The target is the molybdopterin synthase sulfur carrier subunit from Synergistota.

Target sequence: MIRVSFYGMVREIVGEKETQVEAEGSVADLLEALSGRYGMRFGEKVLKTPERDLDLILILNGRHIEHIGGLSAAVKEGDHLAVFPLVGGG

Starting binder: SERERLKARLRELVPEIERVLADDENLVEEAQGMAYYINAENLREIKILIKNYEARIAARLAQ

The predicted pose of the binder on its target:
């Protein structure tokens, strides 16, 4: 099981502060599993925004994923992902 | 360093948000989480967060 903590607007979209999901592979696979759990609201409002107004800050085991391979970063049992929204102005 | 100064500023904003925006539980907990996890070297993201939090505080105080 992988623990996932949601913050800010992401928490409002999913309706809870934390969950656990079964996922293997990458952070991308984990995000897809979350989309399956929380439906198209998560996929459309969190993941599938083509505009610059909403980004995610994804922190896997205390490290920003951009330093460990981005969405391709490996995930395993016992990992923790913190999901923060970032509303950019530029 | 600029990194340490920005991290210190973000941490200072948490109690301000807790005081001024106490009714916005999601924002309070977001700010607390970001201050806890902010070990990322992405200074651009830290600057955006600081600016956004300062704007939210200022908007509330202007009401």
């Amino acid at each position: 099981m992988i623990r996932v903590s949601f913050y800010g607007m992401v928490r409002e979209i999913v309706g809870e502060k934390e969950t656990q999901v079964e996922a293997e592979g990458s952070v991308a696979d984990l995000l897809e599993a979350l989309s399956g759990r929380y439906g198209m609201r998560f996929g459309e409002k969190v993941l599938k925004t083509p505009e610059r107004d909403l980004d995610l800050i994804l922190i896997l085991n205390g490290r920003h994923i951009e330093h460990i391979g981005g969405l391709s970063a490996a995930v395993k049992e016992g990992d923790h992902l913190a999901v923060f929204p970032l509303v950019g102005g530029g | 360093s600029e990194r340490e100064r920005l991290k210190a500023r973000l941490r200072e904003l948490v109690p301000e948000i807790e005081r001024v925006l106490a009714d916005d539980e999601n924002l309070v907990e977001e700010a607390q989480g970001m201050a806890y996890y902010i070990n990322a070297e992405n200074l651009r993201e830290i600057k955006i967060l600081i600016k956004n939090y300062e704007a939210r505080i200022a908007a509330r105080l202007a009401q």

All structures and outcomes here are computed predictions, and none has been measured in the lab.

What does threonine in place of the binder's Ile48 do?

Prediction: Computed binding goes down. Ile48, on helix 3, rests against target Leu86, and with threonine the binder cannot be placed reliably. A hydroxyl probably suits this greasy contact poorly. The starting design stays.

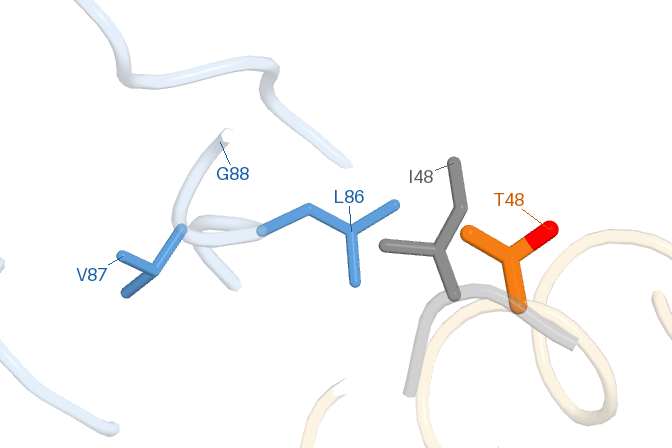
Threonine (orange) in place of Ile48 (gray), with target Leu86, Val87 and Gly88 in blue. Only one of the repeated predictions is pictured each time, with dashes for its possible hydrogen bonds; a bond that most other predictions lack is treated as absent in the text.

How about methionine in place of Gly33, phenylalanine in place of Tyr37 and serine in place of Asn42?

Prediction: Predicted binding is stronger, making this the best design so far. On helix 2, Gly33 only grazes target Phe84, whereas methionine lies against both that ring and target Tyr7, plausibly filling a gap. Phe37 keeps most of tyrosine's contacts, and Ser42, in a loop, gives up a hydrogen bond to target Glu66. This candidate alone cannot apportion the credit.

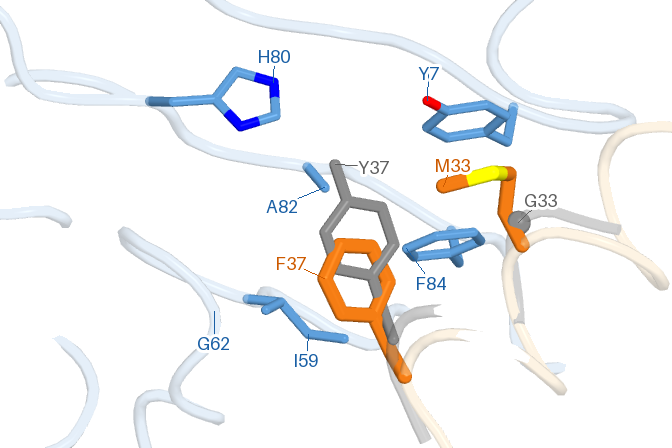
Phenylalanine in place of Tyr37 and methionine in place of Gly33, near target Tyr7, Ile59 and Phe84.

What happens with leucine in place of Asn52?

Prediction: There is a large predicted loss, and the swap is dropped. Asn52, on helix 3, hydrogen-bonds to the backbone of target Val87. Leucine's side chain cannot, which may be why no dependable binding arrangement emerges.

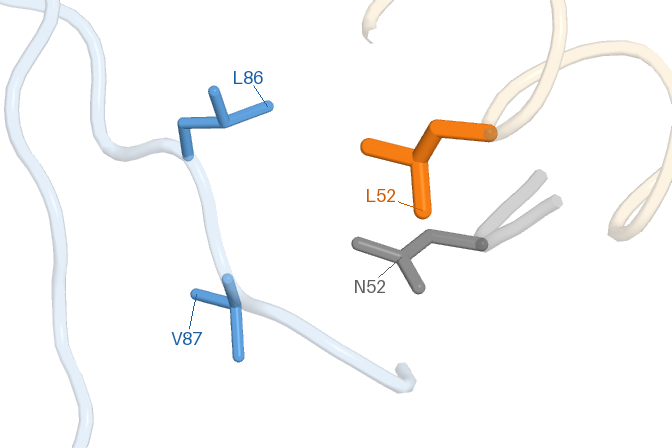
Leucine in place of Asn52, beside target Leu86 and Val87.

What about asparagine in place of Glu41, threonine in place of Glu45 and glutamate in place of Leu49?

Prediction: Predicted affinity is lower, so none is kept. Asn41 makes only glancing contacts, Thr45 loses the hydrogen bond to target His64, and Glu49 puts a charge against the target's nonpolar Leu86. The binder's Asn52 also loses its backbone hydrogen bond. Any of these could contribute.

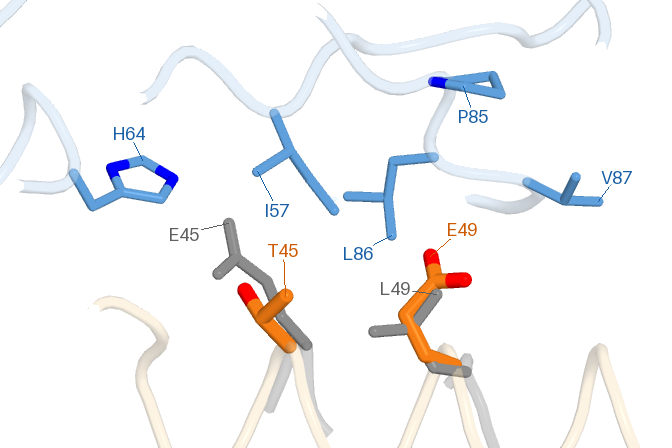
Threonine in place of Glu45 and glutamate in place of Leu49, with target Ile57, His64 and Leu86.

How does the binder fare with leucine in place of Met33, isoleucine in place of Arg44 and serine in place of Glu45?

Prediction: Computed binding falls sharply, and the candidate is set aside. Beforehand, Met33 meets target Tyr7 and Phe84, Arg44 brushes target Leu86, and Glu45 hydrogen-bonds to target His64. The new complex is too uncertain to show which contacts survive.

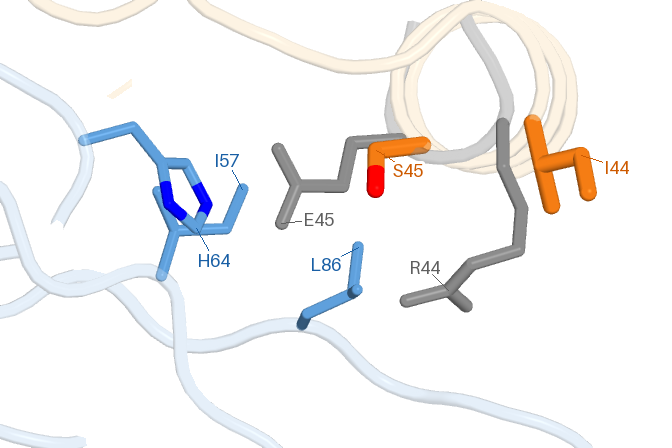
Serine in place of Glu45 and isoleucine in place of Arg44, overlaid on the earlier design's pose near target Ile57, His64 and Leu86.

What comes of threonine in place of Glu30, leucine in place of Met34 and methionine in place of Phe37?

Prediction: Predicted binding is far weaker, and all three are discarded. The original residues line helix 2 and together cover target Gly8, Pro85, Ile57, Phe84, Ile59 and Gly62. Reshaping that face leaves the binder's position in doubt, and no single swap can be blamed.

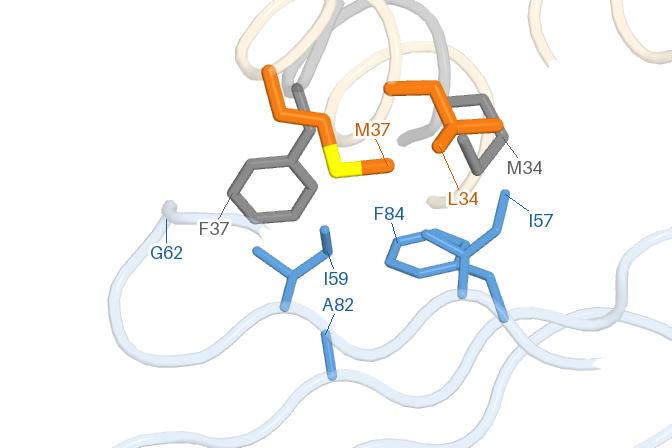
Methionine in place of Phe37 and leucine in place of Met34, with target Ile57, Ile59 and Phe84.

What does tyrosine in place of Phe37 do?

Prediction: It is predicted to boost binding and is carried forward. Both rings contact target Ile59, Gly62 and Phe84, so the contacts do not explain the hydroxyl's benefit. The result suggests that the earlier three-swap gain comes from Met33, Ser42 or both.

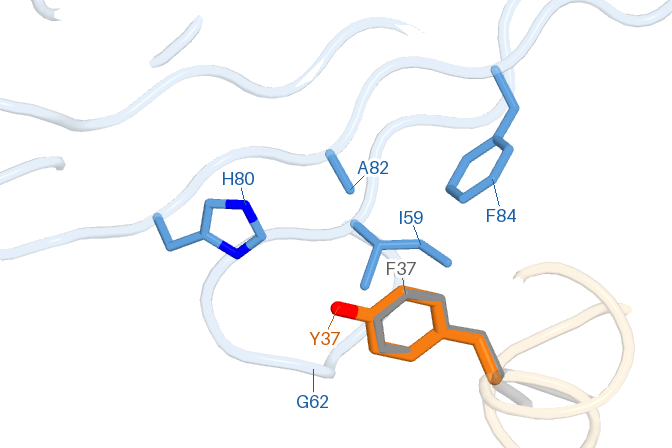
Tyrosine in place of Phe37, near target Ile59, Gly62 and Phe84.

How about leucine in place of Glu41?

Prediction: Computed binding goes up, and leucine joins the best design so far. Glutamate at this loop position has no lasting partner, while leucine settles against target Ile57. It likely extends the hydrophobic interface.

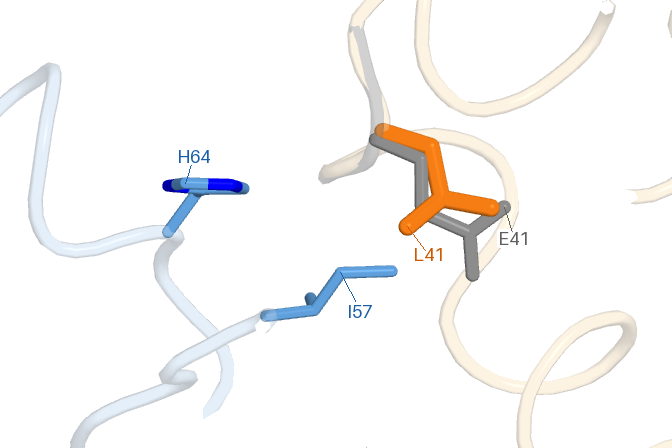
Leucine in place of Glu41, with target Ile57 and His64.

What happens with arginine in place of Glu45?

Prediction: Predicted affinity is about the same, so glutamate stays. Arginine keeps the contacts with target Ile57 and Leu86 and the hydrogen bond to target His64, and adds a salt bridge to target Glu66. Reach and hydrogen bonding seem to matter more here than the sign of the charge.

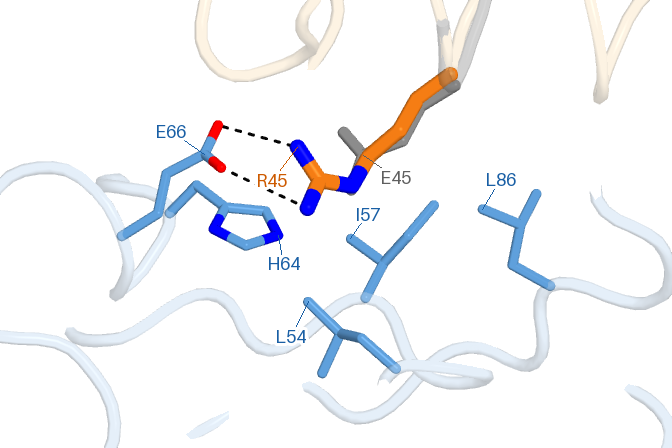
Arginine in place of Glu45, among target Ile57, His64, Glu66 and Leu86.

What about histidine in place of Asn26?

Prediction: The swap is predicted to diminish binding and is not kept. Both side chains hydrogen-bond from helix 2 to target Arg11, and histidine also presses against that arginine and target Glu12. These contacts offer no clear reason for the loss.

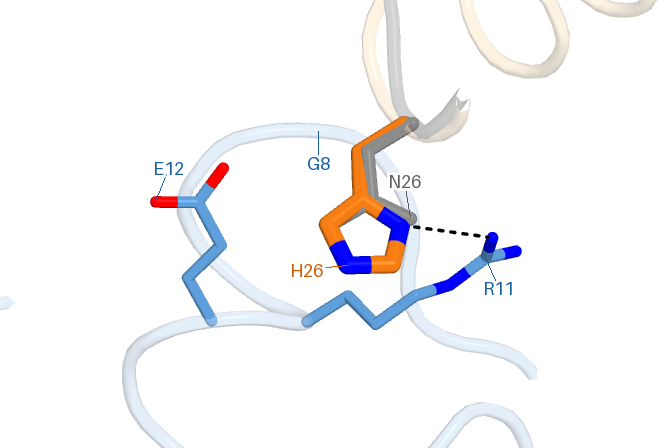
Histidine in place of Asn26, near target Gly8, Arg11 and Glu12.

What does threonine in place of Glu30 do on its own?

Prediction: Computed binding hardly moves, and Glu30 remains. Threonine trades contact with target Pro85 for target Tyr7 and hydrogen-bonds to the backbone of target Gly8. Meanwhile the binder's Asn26 shifts its hydrogen bond from target Arg11 to that same backbone, so the changes may cancel. This tolerance points toward Leu34 or Met37 in the earlier helix 2 loss.

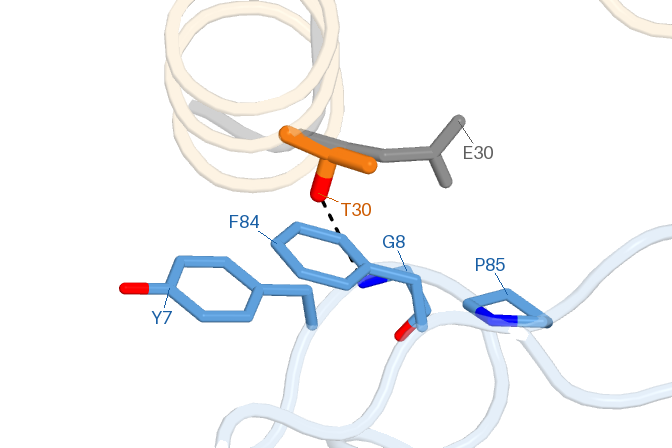
Threonine in place of Glu30, with target Tyr7, Gly8 and Pro85.

How does glutamine in place of Lys51 fare?

Prediction: Predicted binding is essentially unchanged, and lysine stays. Neither side chain keeps up a contact with the target from this spot on helix 3.

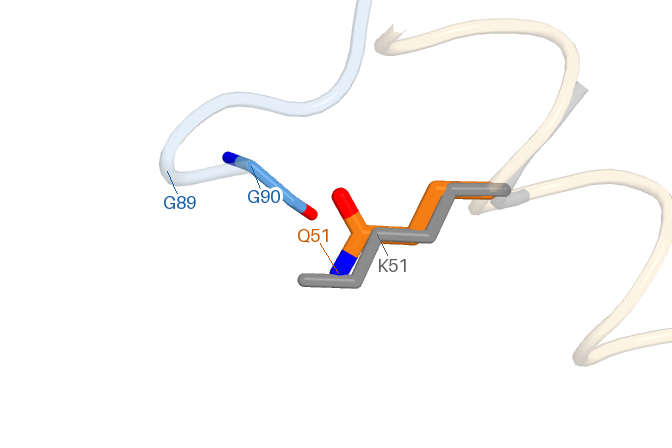
Glutamine in place of Lys51, with target Gly89 and Gly90.

What comes of arginine in place of Tyr37?

Prediction: Predicted affinity is much lower, so tyrosine is retained. Arginine still reaches target Ile59 but loses target Gly62 and Phe84. A flexible, charged chain appears a poor substitute for a ring on this nonpolar patch.

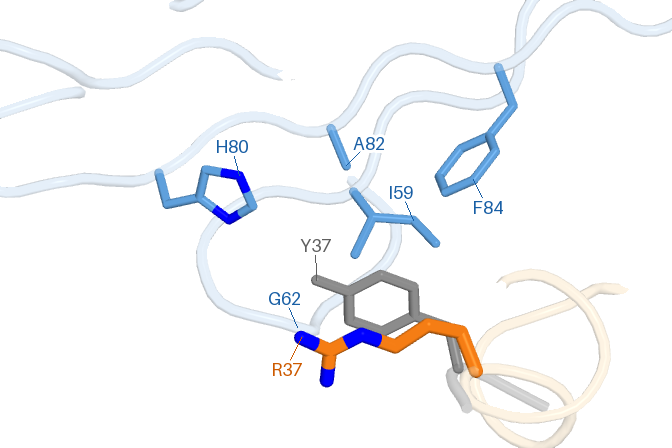
Arginine in place of Tyr37, near target Ile59, Gly62 and Phe84.

How about valine in place of Ile48?

Prediction: Computed binding holds about level, and isoleucine stays. Both contact target Leu86. Valine is close to threonine in shape, so the earlier loss here more likely reflects polarity than size.

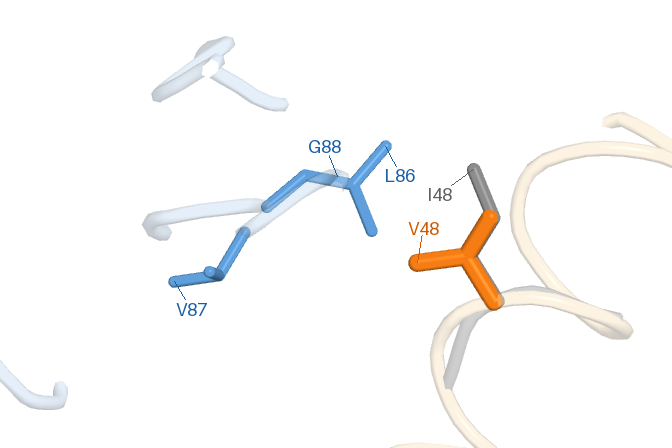
Valine in place of Ile48, beside target Leu86 and Val87.

What happens with serine in place of Tyr37?

Prediction: A large predicted loss rules it out. Of the ring's target partners, serine only skims Ile59, and the binder shifts on the target. A hydroxyl without the ring is apparently not enough.

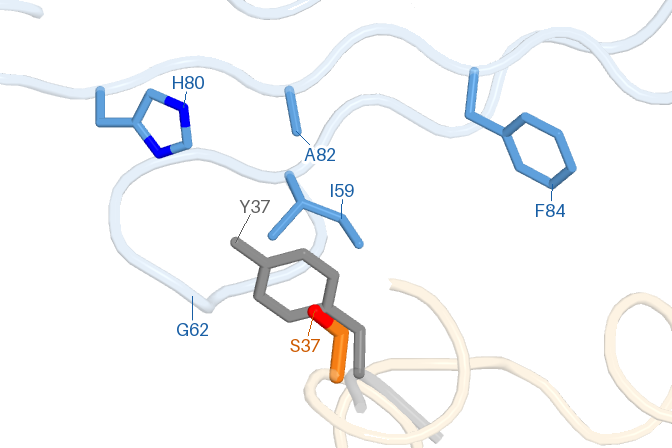
Serine in place of Tyr37, with target Ile59, Gly62 and Phe84.

What does threonine in place of Ser42 do?

Prediction: Predicted affinity is higher, and this becomes the best design so far. Serine just brushes target Glu66, whereas threonine leans on target His64. Its extra methyl group may give the loop a closer fit.

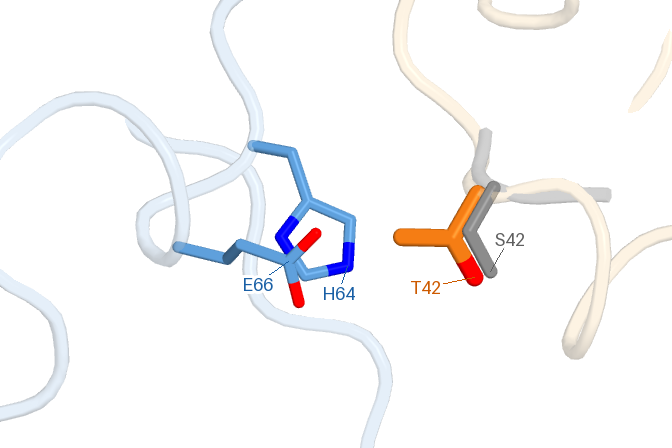
Threonine in place of Ser42, near target His64 and Glu66.

What about histidine in place of Met33?

Prediction: Predicted binding is weaker, so methionine stays. Histidine still meets target Tyr7 and Phe84, but its rigid, polar ring may fit them less well than a pliable, nonpolar chain. Elsewhere the binder's Thr42 loses touch with target His64, and new salt bridges to target Lys17 do not make up the difference.

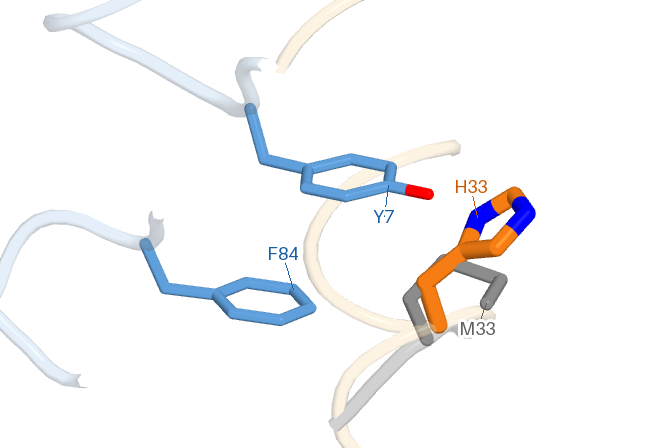
Histidine in place of Met33, with target Tyr7 and Phe84.

The best design overall has methionine in place of the starting Gly33, leucine in place of Glu41 and threonine in place of Asn42. Its predicted binding is far stronger than the starting binder's, and its interface is modelled with confidence.

Final binder: SERERLKARLRELVPEIERVLADDENLVEEAQMMAYYINALTLREIKILIKNYEARIAARLAQ

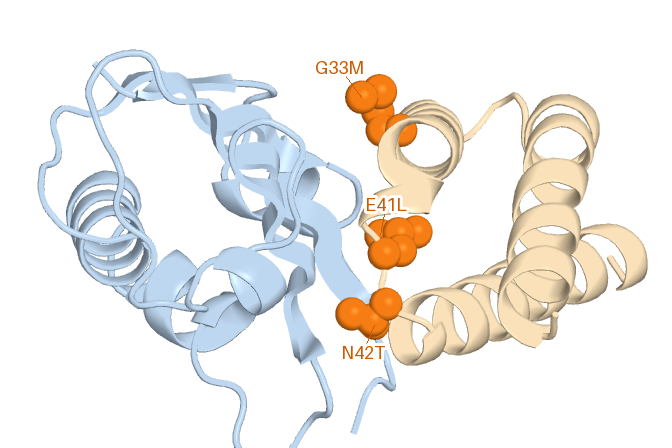
The final complex, with the target in pale blue, the binder in pale orange and side chains that differ from the start as orange spheres.

For this target, the predictions favor nonpolar coverage supported by a few hydrogen bonds. On the binder's helix 2, that means an aromatic ring at 37, preferably tyrosine, over target Ile59, Gly62 and Phe84, and methionine at 33 against target Tyr7 and Phe84. In the loop, they favor leucine at 41 for target Ile57 and threonine at 42 for target His64. Helix 3 does best with a long hydrogen-bonding side chain at 45 for target His64, isoleucine or valine at 48 for target Leu86, and asparagine at 52 for the backbone of target Val87.

The predictions argue most strongly against arginine or serine at binder position 37 and leucine at 52. They also disfavor threonine at 48 and histidine at 26 or 33, even where histidine keeps or adds contacts.